Changing an antibody against a helix-turn-helix regulator

The target was a helix-turn-helix transcriptional regulator from the Terrabacteria group.

Target sequence: MTLNLNVEYLREILNTRGWSERQFALKTGLSSSTVSRILNKKRGVGAKTLLAIREALKDIPLEKLFFIN

Starting antibody Fv, numbered sequentially along each chain: VH: QVQLVQSGAEVKETGESLNISCKVSGNSFTDYYLSWVRQMPGNGLEWMGRIYLGNSDTNYRPSFQGHVTISADKSTSTAYLQWRSLKASDTAMYYCARPPPGAGKGNILSRAMVIWGQGTMVTVSS VL: EIVMTQSPLTLPVTPGAPASISCRSSQSLLREDEVEALDWYLQKPGQSPQLLIYLVALQFSGVPDRFSGSGSGTDFTLKISRVEAEDVGVYYCMQNDENVDFGQGTRLEIK

Co-folded model of the target and the binder:
Amino acid sequence: MTLNLNVEYLREILNTRGWSERQFALKTGLSSSTVSRILNKKRGVGAKTLLAIREALKDIPLEKLFFIN
Amino acid sequence: QVQLVQSGAEVKETGESLNISCKVSGNSFTDYYLSWVRQMPGNGLEWMGRIYLGNSDTNYRPSFQGHVTISADKSTSTAYLQWRSLKASDTAMYYCARPPPGAGKGNILSRAMVIWGQGTMVTVSS
Amino acid sequence: EIVMTQSPLTLPVTPGAPASISCRSSQSLLREDEVEALDWYLQKPGQSPQLLIYLVALQFSGVPDRFSGSGSGTDFTLKISRVEAEDVGVYYCMQNDENVDFGQGTRLEIK
């Protein structure tokens, strides 16, 4: 299943929290290259990335962050 | 609340046709996938296929392709499972199932089976 | 078609004890830049099935925290940390991609 990140919505959340891309990488434990890939609308999100984002953003419903084709 | 209400139990003979229904109430009809699931007596669940109610695009499990037809009628908010010629092996409980409210096409739960009909028992004798 | 094989087929459990159900797929559900579409359902006696877990490990809304899912590739597990009488029923794993394939079911019984 290809899971796509709602990048525009994620950027709104990061802006609201005052988090840079680097701070987001630190909060999720994702590499900078992974963060850049997902924020530039590269292909789908893998299971490790999904769980990392869920853990960093527990208060955000997953259905607002992700969608499928 | 969203409800899926299925047509009543059927007792049929081999070679007869059958059309069973699943009426959706309490929510918009067209934005959702709807699945049909078979359960033969004493056996497990078997997915038969799904329809996207918005345009009637249908996916079948290959073993059911050509044996059953899944369709929908927007004007009555009703999905159908149809046989042109029943077999004794069609004896089973049949469920329709749908995603939760808000989980339309594109949602991460859009393929989930959360709201279930009560089931339709179909008995086919030789 | 993907064959989903569950183990055990019958699982008698003492109330309060943990339970573990295995599900294996005939081919890997893991693809590059994808998530495994592996779900768990419970069918209680005389009832329609209910969703417990989706995408391997995500609990559906309202499902008790004692239910957890894990696994990757071809090997998946549903765990119940403390079995209660209301947990009796048949548990199904299901691969839920373009096609849908159920496991054969695991009957959980109180002994």

Every structure and binding effect described here was computed, not measured.

Round one changed heavy-chain serine 110 to alanine, light-chain aspartate 33 to isoleucine and light-chain tyrosine 54 to asparagine. Asp33 had rested against target Arg43 and Gly44, while Ser110 grazed target Ile68 and Tyr54 grazed target Leu62. The model suggested far lower affinity, with no reliable placement of the antibody. Removing an acid beside an arginine may have contributed. The starting design remained the incumbent, the best so far.

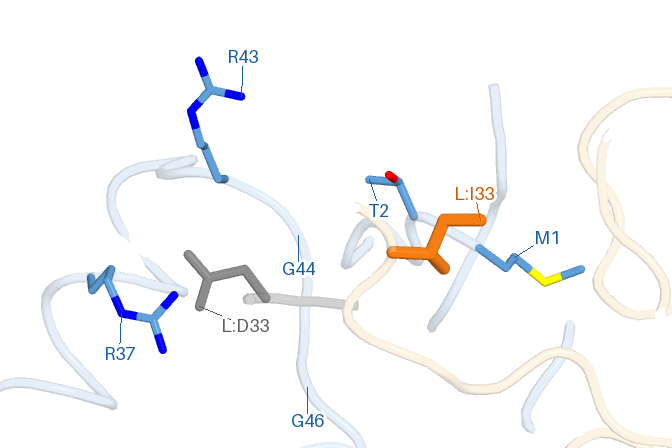
Light-chain aspartate 33 (gray) to isoleucine (orange), overlaid on the earlier pose, with target residues including Arg43 and Gly44 in blue. Each close-up shows one of several predicted models, with close polar atoms joined by dashes; the discussion ignores those that don't recur across predictions.

Round two changed heavy-chain leucine 34 to isoleucine, heavy-chain asparagine 107 to serine and light-chain alanine 57 to serine. Leu34 had no lasting target contact, Asn107 brushed target Glu63 and Ile68, and Ala57 brushed target Arg54. In the model, this antibody bound better, and it became the incumbent. Ser57 now also grazed target Leu51, too little to explain the gain or credit any one change.

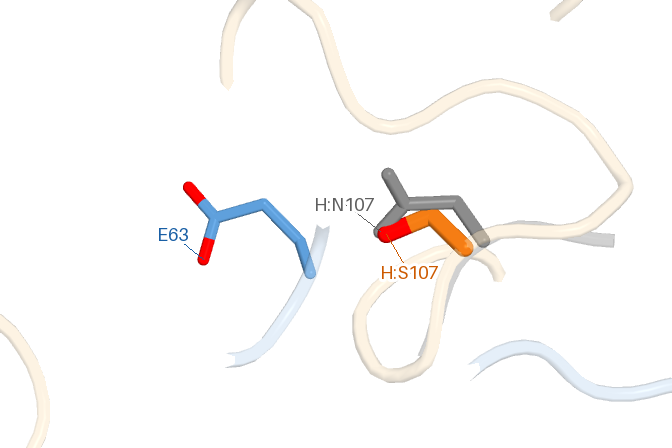
Heavy-chain asparagine 107 to serine, with target Glu63.

Round three changed heavy-chain arginine 111 to valine, and light-chain aspartate 33 and alanine 37 both to leucine. Arg111 had skimmed target Met1, Ile68 and Asn69, Ala37 lay against Met1, and Asp33 by now formed a salt bridge with target Arg43. The predicted effect was much weaker binding, with no convincing complex. Leucine cannot make that bridge, and at position 37 it may have crowded Met1.

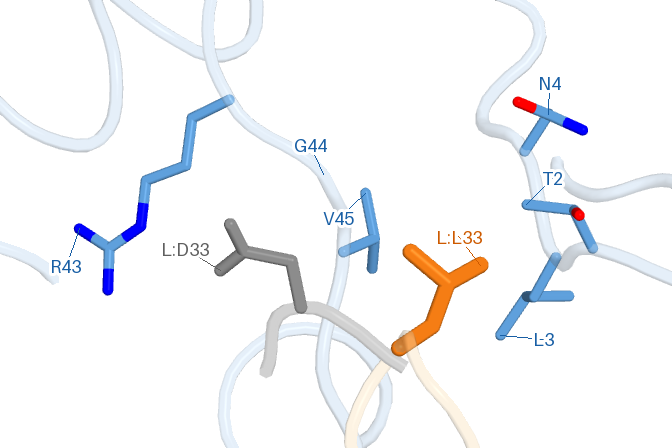
Light-chain aspartate 33 to leucine, with target Arg43, Gly44 and Val45.

Round four changed heavy-chain isoleucine 108 to valine, light-chain glutamate 34 to glycine and light-chain alanine 37 to leucine. Ile108, in the third heavy-chain binding loop, had nestled among target Leu3, Leu62, Glu63 and Phe66. Glu34 hydrogen-bonded to target Thr2 and the backbone of Met1, the residue Ala37 touched. The model suggested far lower affinity and settled on no clear pose. Trimming two well-connected side chains probably loosened both chains' hold.

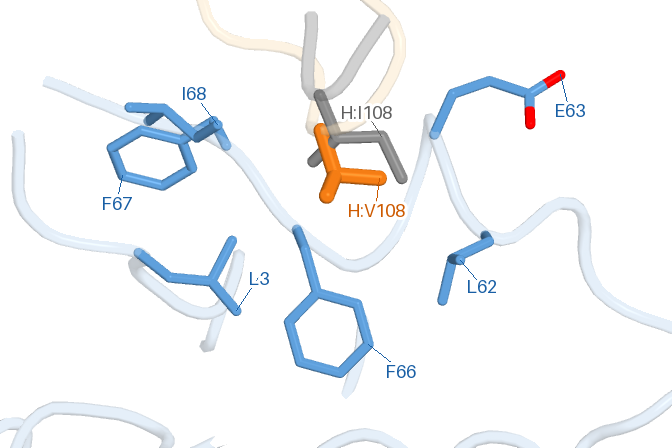
Heavy-chain isoleucine 108 to valine, with target Leu3, Leu62 and Phe66.

Round five changed heavy-chain glycine 106 to aspartate, light-chain aspartate 33 to serine and light-chain leucine 55 to phenylalanine. Gly106 had shared a backbone hydrogen bond with target Ile68, Asp33 paired with target Arg43, and Leu55 touched target Met1. The modelled antibody bound worse.

Asp106 kept the backbone bond and added a hydrogen bond to target Asn69. Ser33 bonded to the Met1 backbone instead of Arg43, Phe55 made no steady contact, and light-chain Glu34 traded Met1 for target Ala47. The new bonds apparently did not repay the lost salt bridge and the disturbance around Met1.

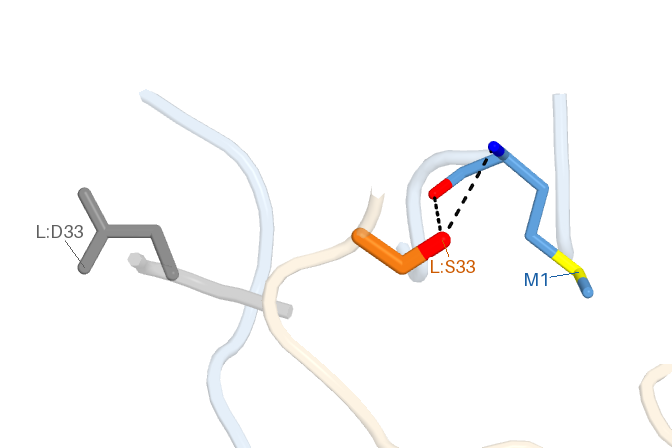
Light-chain aspartate 33 to serine, overlaid on the new pose, with target Met1.

Round six changed heavy-chain serine 107 to glycine, light-chain leucine 58 to asparagine and light-chain asparagine 96 to aspartate. Leu58 had leaned on target Arg54 and Leu62, Ser107 brushed target Glu63 and Ile68, and Asn96 brushed target Met1. Binding was predicted to weaken. Asn58 hydrogen-bonded to Arg54 and still met Leu62, but Asp96 lost Met1, and heavy-chain Ile108 exchanged target Leu3 for Phe67. Nonpolar packing at position 58 may be worth more than a hydrogen bond.

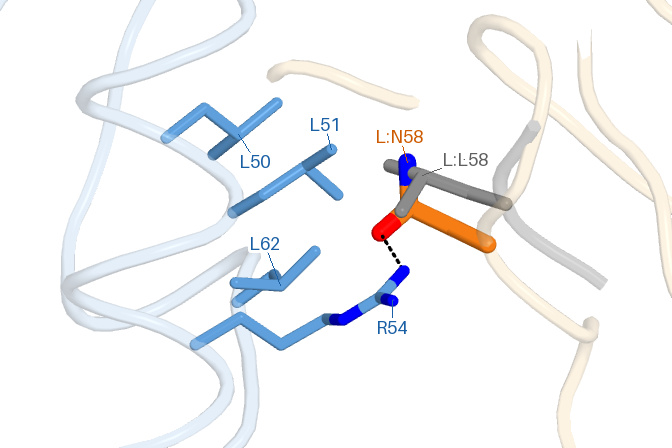
Light-chain leucine 58 to asparagine, with target Arg54 and Leu62.

Round seven changed heavy-chain isoleucine 108 to serine, heavy-chain arginine 111 to lysine and light-chain leucine 55 to phenylalanine. Ile108 had covered the target patch around Phe66, Leu55 met target Met1, and Arg111 skimmed both ends of the target chain. The model suggested much lower affinity and gave no dependable pose. A small, polar serine was probably a poor match for that largely hydrophobic patch.

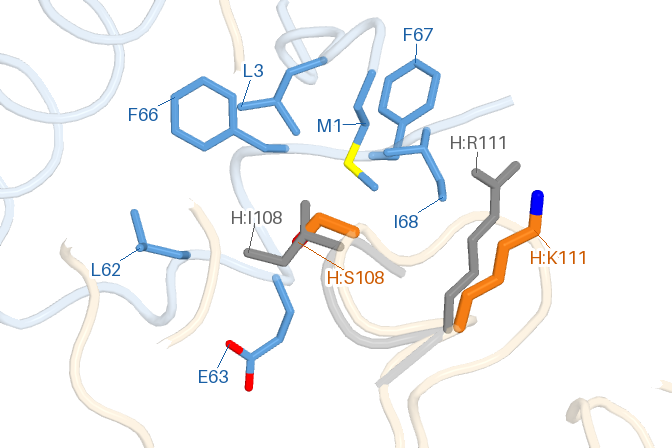
Heavy-chain isoleucine 108 to serine and arginine 111 to lysine, overlaid on the earlier pose, with target Met1, Leu62 and Phe66.

Round eight changed heavy-chain glycine 106 to valine, serine 107 to asparagine and arginine 111 to isoleucine. All three had touched target Ile68, Gly106 through its backbone bond. In the model, the antibody bound far worse and could not be placed with confidence. Asn107 had been compatible with the starting complex, so suspicion falls more on the two branched replacements, which may have distorted the loop.

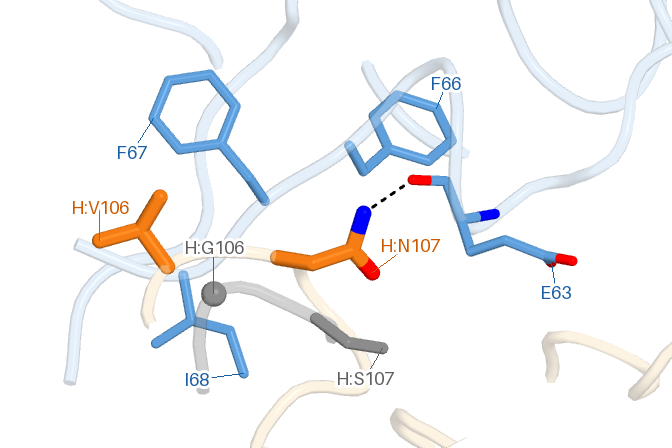
Heavy-chain serine 107 to asparagine and glycine 106 to valine, with target Glu63 and Ile68.

Round nine changed heavy-chain proline 101 to asparagine, heavy-chain alanine 112 to leucine and light-chain asparagine 99 to serine. Each sat in its chain's third binding loop, without steady target contact. Predicted binding strengthened, making this the new incumbent. The replacements made no steady contact either, but heavy-chain Ile108 added target Phe67 while keeping Leu3. An indirect adjustment of the loop is plausible, though the responsible change is unknown.

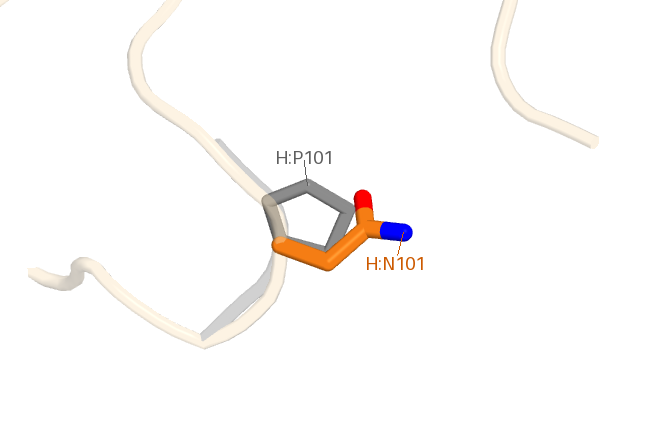
Heavy-chain proline 101 to asparagine, with no target residue near enough to draw.

Round ten changed heavy-chain isoleucine 108 to methionine, light-chain valine 35 to isoleucine and light-chain leucine 55 to serine. Val35 had fitted against target Leu3, Gly46, Ala47 and Leu50, its backbone bonded to that of target Met1. Leu55 also touched Met1, and Ile108 occupied the hydrophobic patch. The model suggested far lower affinity, without a trustworthy pose. Both packing sites may be sensitive to shape, although shrinking Leu55 could also be responsible.

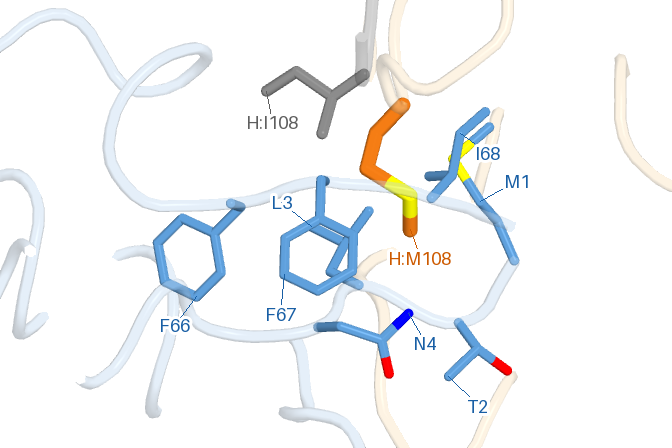
Heavy-chain isoleucine 108 to methionine, overlaid on the earlier pose, with target Leu3, Phe66 and Phe67.

Round eleven changed heavy-chain serine 110 to lysine, light-chain leucine 58 to isoleucine and light-chain asparagine 96 to serine. Ser110 had grazed target Ile68, Leu58 lay against target Arg54 and Leu62, and Asn96 grazed target Met1. The modelled antibody bound far worse. Lys110 pressed against Ile68 and Ile58 kept both partners, while Ser96 and light-chain Ala37 lost Met1. These modest differences do not readily explain so large a drop.

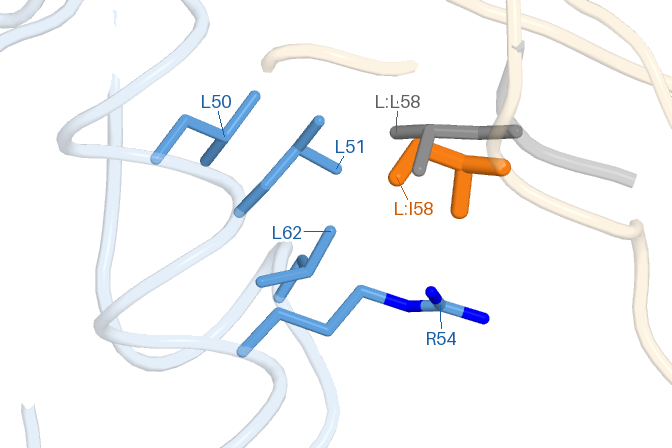
Light-chain leucine 58 to isoleucine, with target Arg54 and Leu62.

Round twelve changed heavy-chain serine 107 to leucine, isoleucine 108 to leucine and serine 110 to glutamine. Both serines had brushed target Ile68, flanking Ile108 on its hydrophobic patch. The predicted effect was much weaker binding, and no clear complex emerged. The loop may not have accommodated different branching at 108 together with two bulkier neighbours.

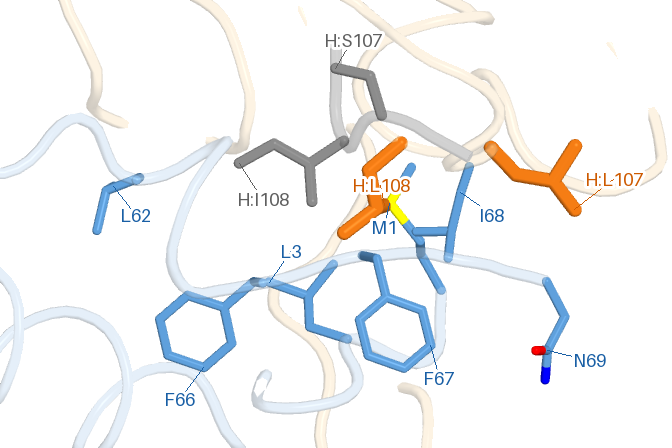
Heavy-chain isoleucine 108 and serine 107 to leucine, overlaid on the earlier pose, with target Leu62, Phe66 and Ile68.

Round thirteen changed heavy-chain serine 110 to aspartate, light-chain aspartate 33 to glutamate and light-chain leucine 55 to glycine. Their main target partners had been Ile68, Arg43 and Met1, respectively. The model suggested far lower affinity and offered no reliable arrangement. Glutamate kept the charge but may have reached too far, while glycine left no side chain to meet Met1.

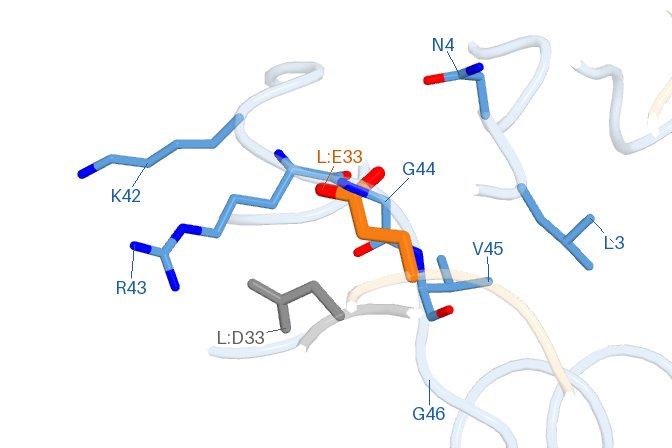
Light-chain aspartate 33 to glutamate, overlaid on the earlier pose, with target Lys42, Arg43 and Gly44.

Round fourteen changed heavy-chain leucine 109 to isoleucine, heavy-chain arginine 111 to tyrosine and light-chain glutamate 34 to arginine. Leu109 had rested on target Glu63, Arg111 skimmed target Ile68 and Asn69, and Glu34 held target Met1 and Thr2. In the model, binding was far worse and the pose uncertain. Arginine reverses glutamate's charge and its side chain cannot accept the same hydrogen bonds, a plausible cause.

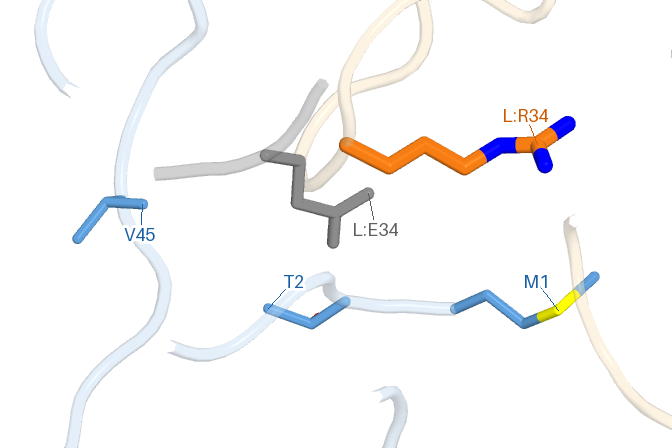
Light-chain glutamate 34 to arginine, with target Met1, Thr2 and Val45.

Round fifteen changed heavy-chain isoleucine 108 to arginine, light-chain valine 35 to isoleucine and light-chain leucine 58 to aspartate. Together they had covered hydrophobic target residues including Leu3, Leu50 and Leu62. Predicted binding weakened greatly. The antibody moved elsewhere, with Arg108 on target Gly18, Ile35 on target Arg22, and Asp58 beside target Ser20 and the like-charged Glu21. The cost of burying two charges probably disfavoured the original site.

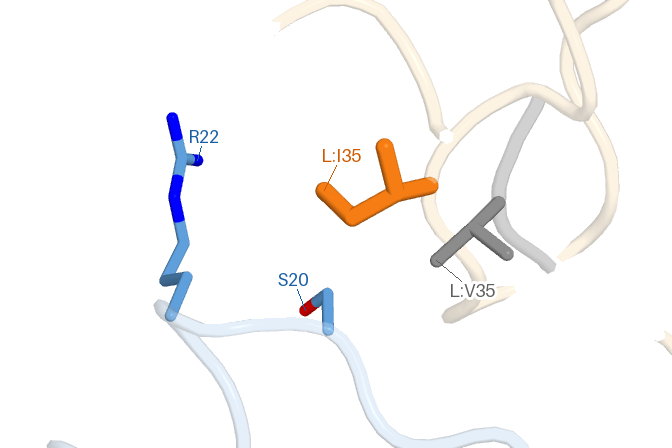
Light-chain valine 35 to isoleucine, overlaid on the new pose, with target Ser20 and Arg22.

The best design overall was the incumbent from round nine, carrying heavy-chain Ile34, Asn101, Ser107 and Leu112 and light-chain Ser57 and Ser99. It had a confidently modelled interface and was predicted to bind far better than the start.

Final sequence: VH: QVQLVQSGAEVKETGESLNISCKVSGNSFTDYYISWVRQMPGNGLEWMGRIYLGNSDTNYRPSFQGHVTISADKSTSTAYLQWRSLKASDTAMYYCARPPNGAGKGSILSRLMVIWGQGTMVTVSS VL: EIVMTQSPLTLPVTPGAPASISCRSSQSLLREDEVEALDWYLQKPGQSPQLLIYLVSLQFSGVPDRFSGSGSGTDFTLKISRVEAEDVGVYYCMQNDESVDFGQGTRLEIK

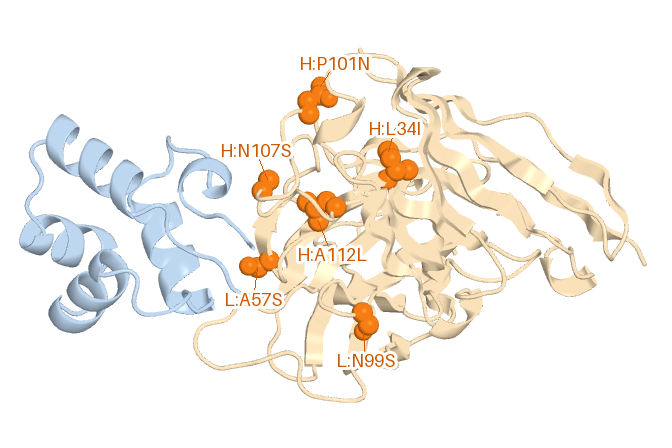
The final complex, with the target pale blue, the antibody pale orange and the changed side chains as orange spheres.

Against this target, the predictions favour heavy-chain Ile108 on the patch formed by target Leu3, Leu62, Phe66 and Phe67, supported by heavy-chain Leu109 on target Glu63 and a backbone bond from heavy-chain Gly106 to target Ile68. On the light chain they favour acids: Glu32 and Asp33 for target Arg43, and Glu34 and Asp97 for the backbone of target Met1. Nonpolar light-chain residues complete the fit, with compact Val35 against target Leu3 and Leu50, Ala37 and Leu55 against target Met1, and Leu58 against target Arg54 and Leu62.

Because changes always came in threes, no single preference was isolated. Still, the predictions argue against removing those acids, putting polar groups on the hydrophobic surface, or assuming that a similar side chain is safe at a close contact. Every round that altered heavy-chain Ser110 or Arg111 also fared much worse. The predicted gains came from keeping the main contacts and varying residues at the edge of the interface or behind it.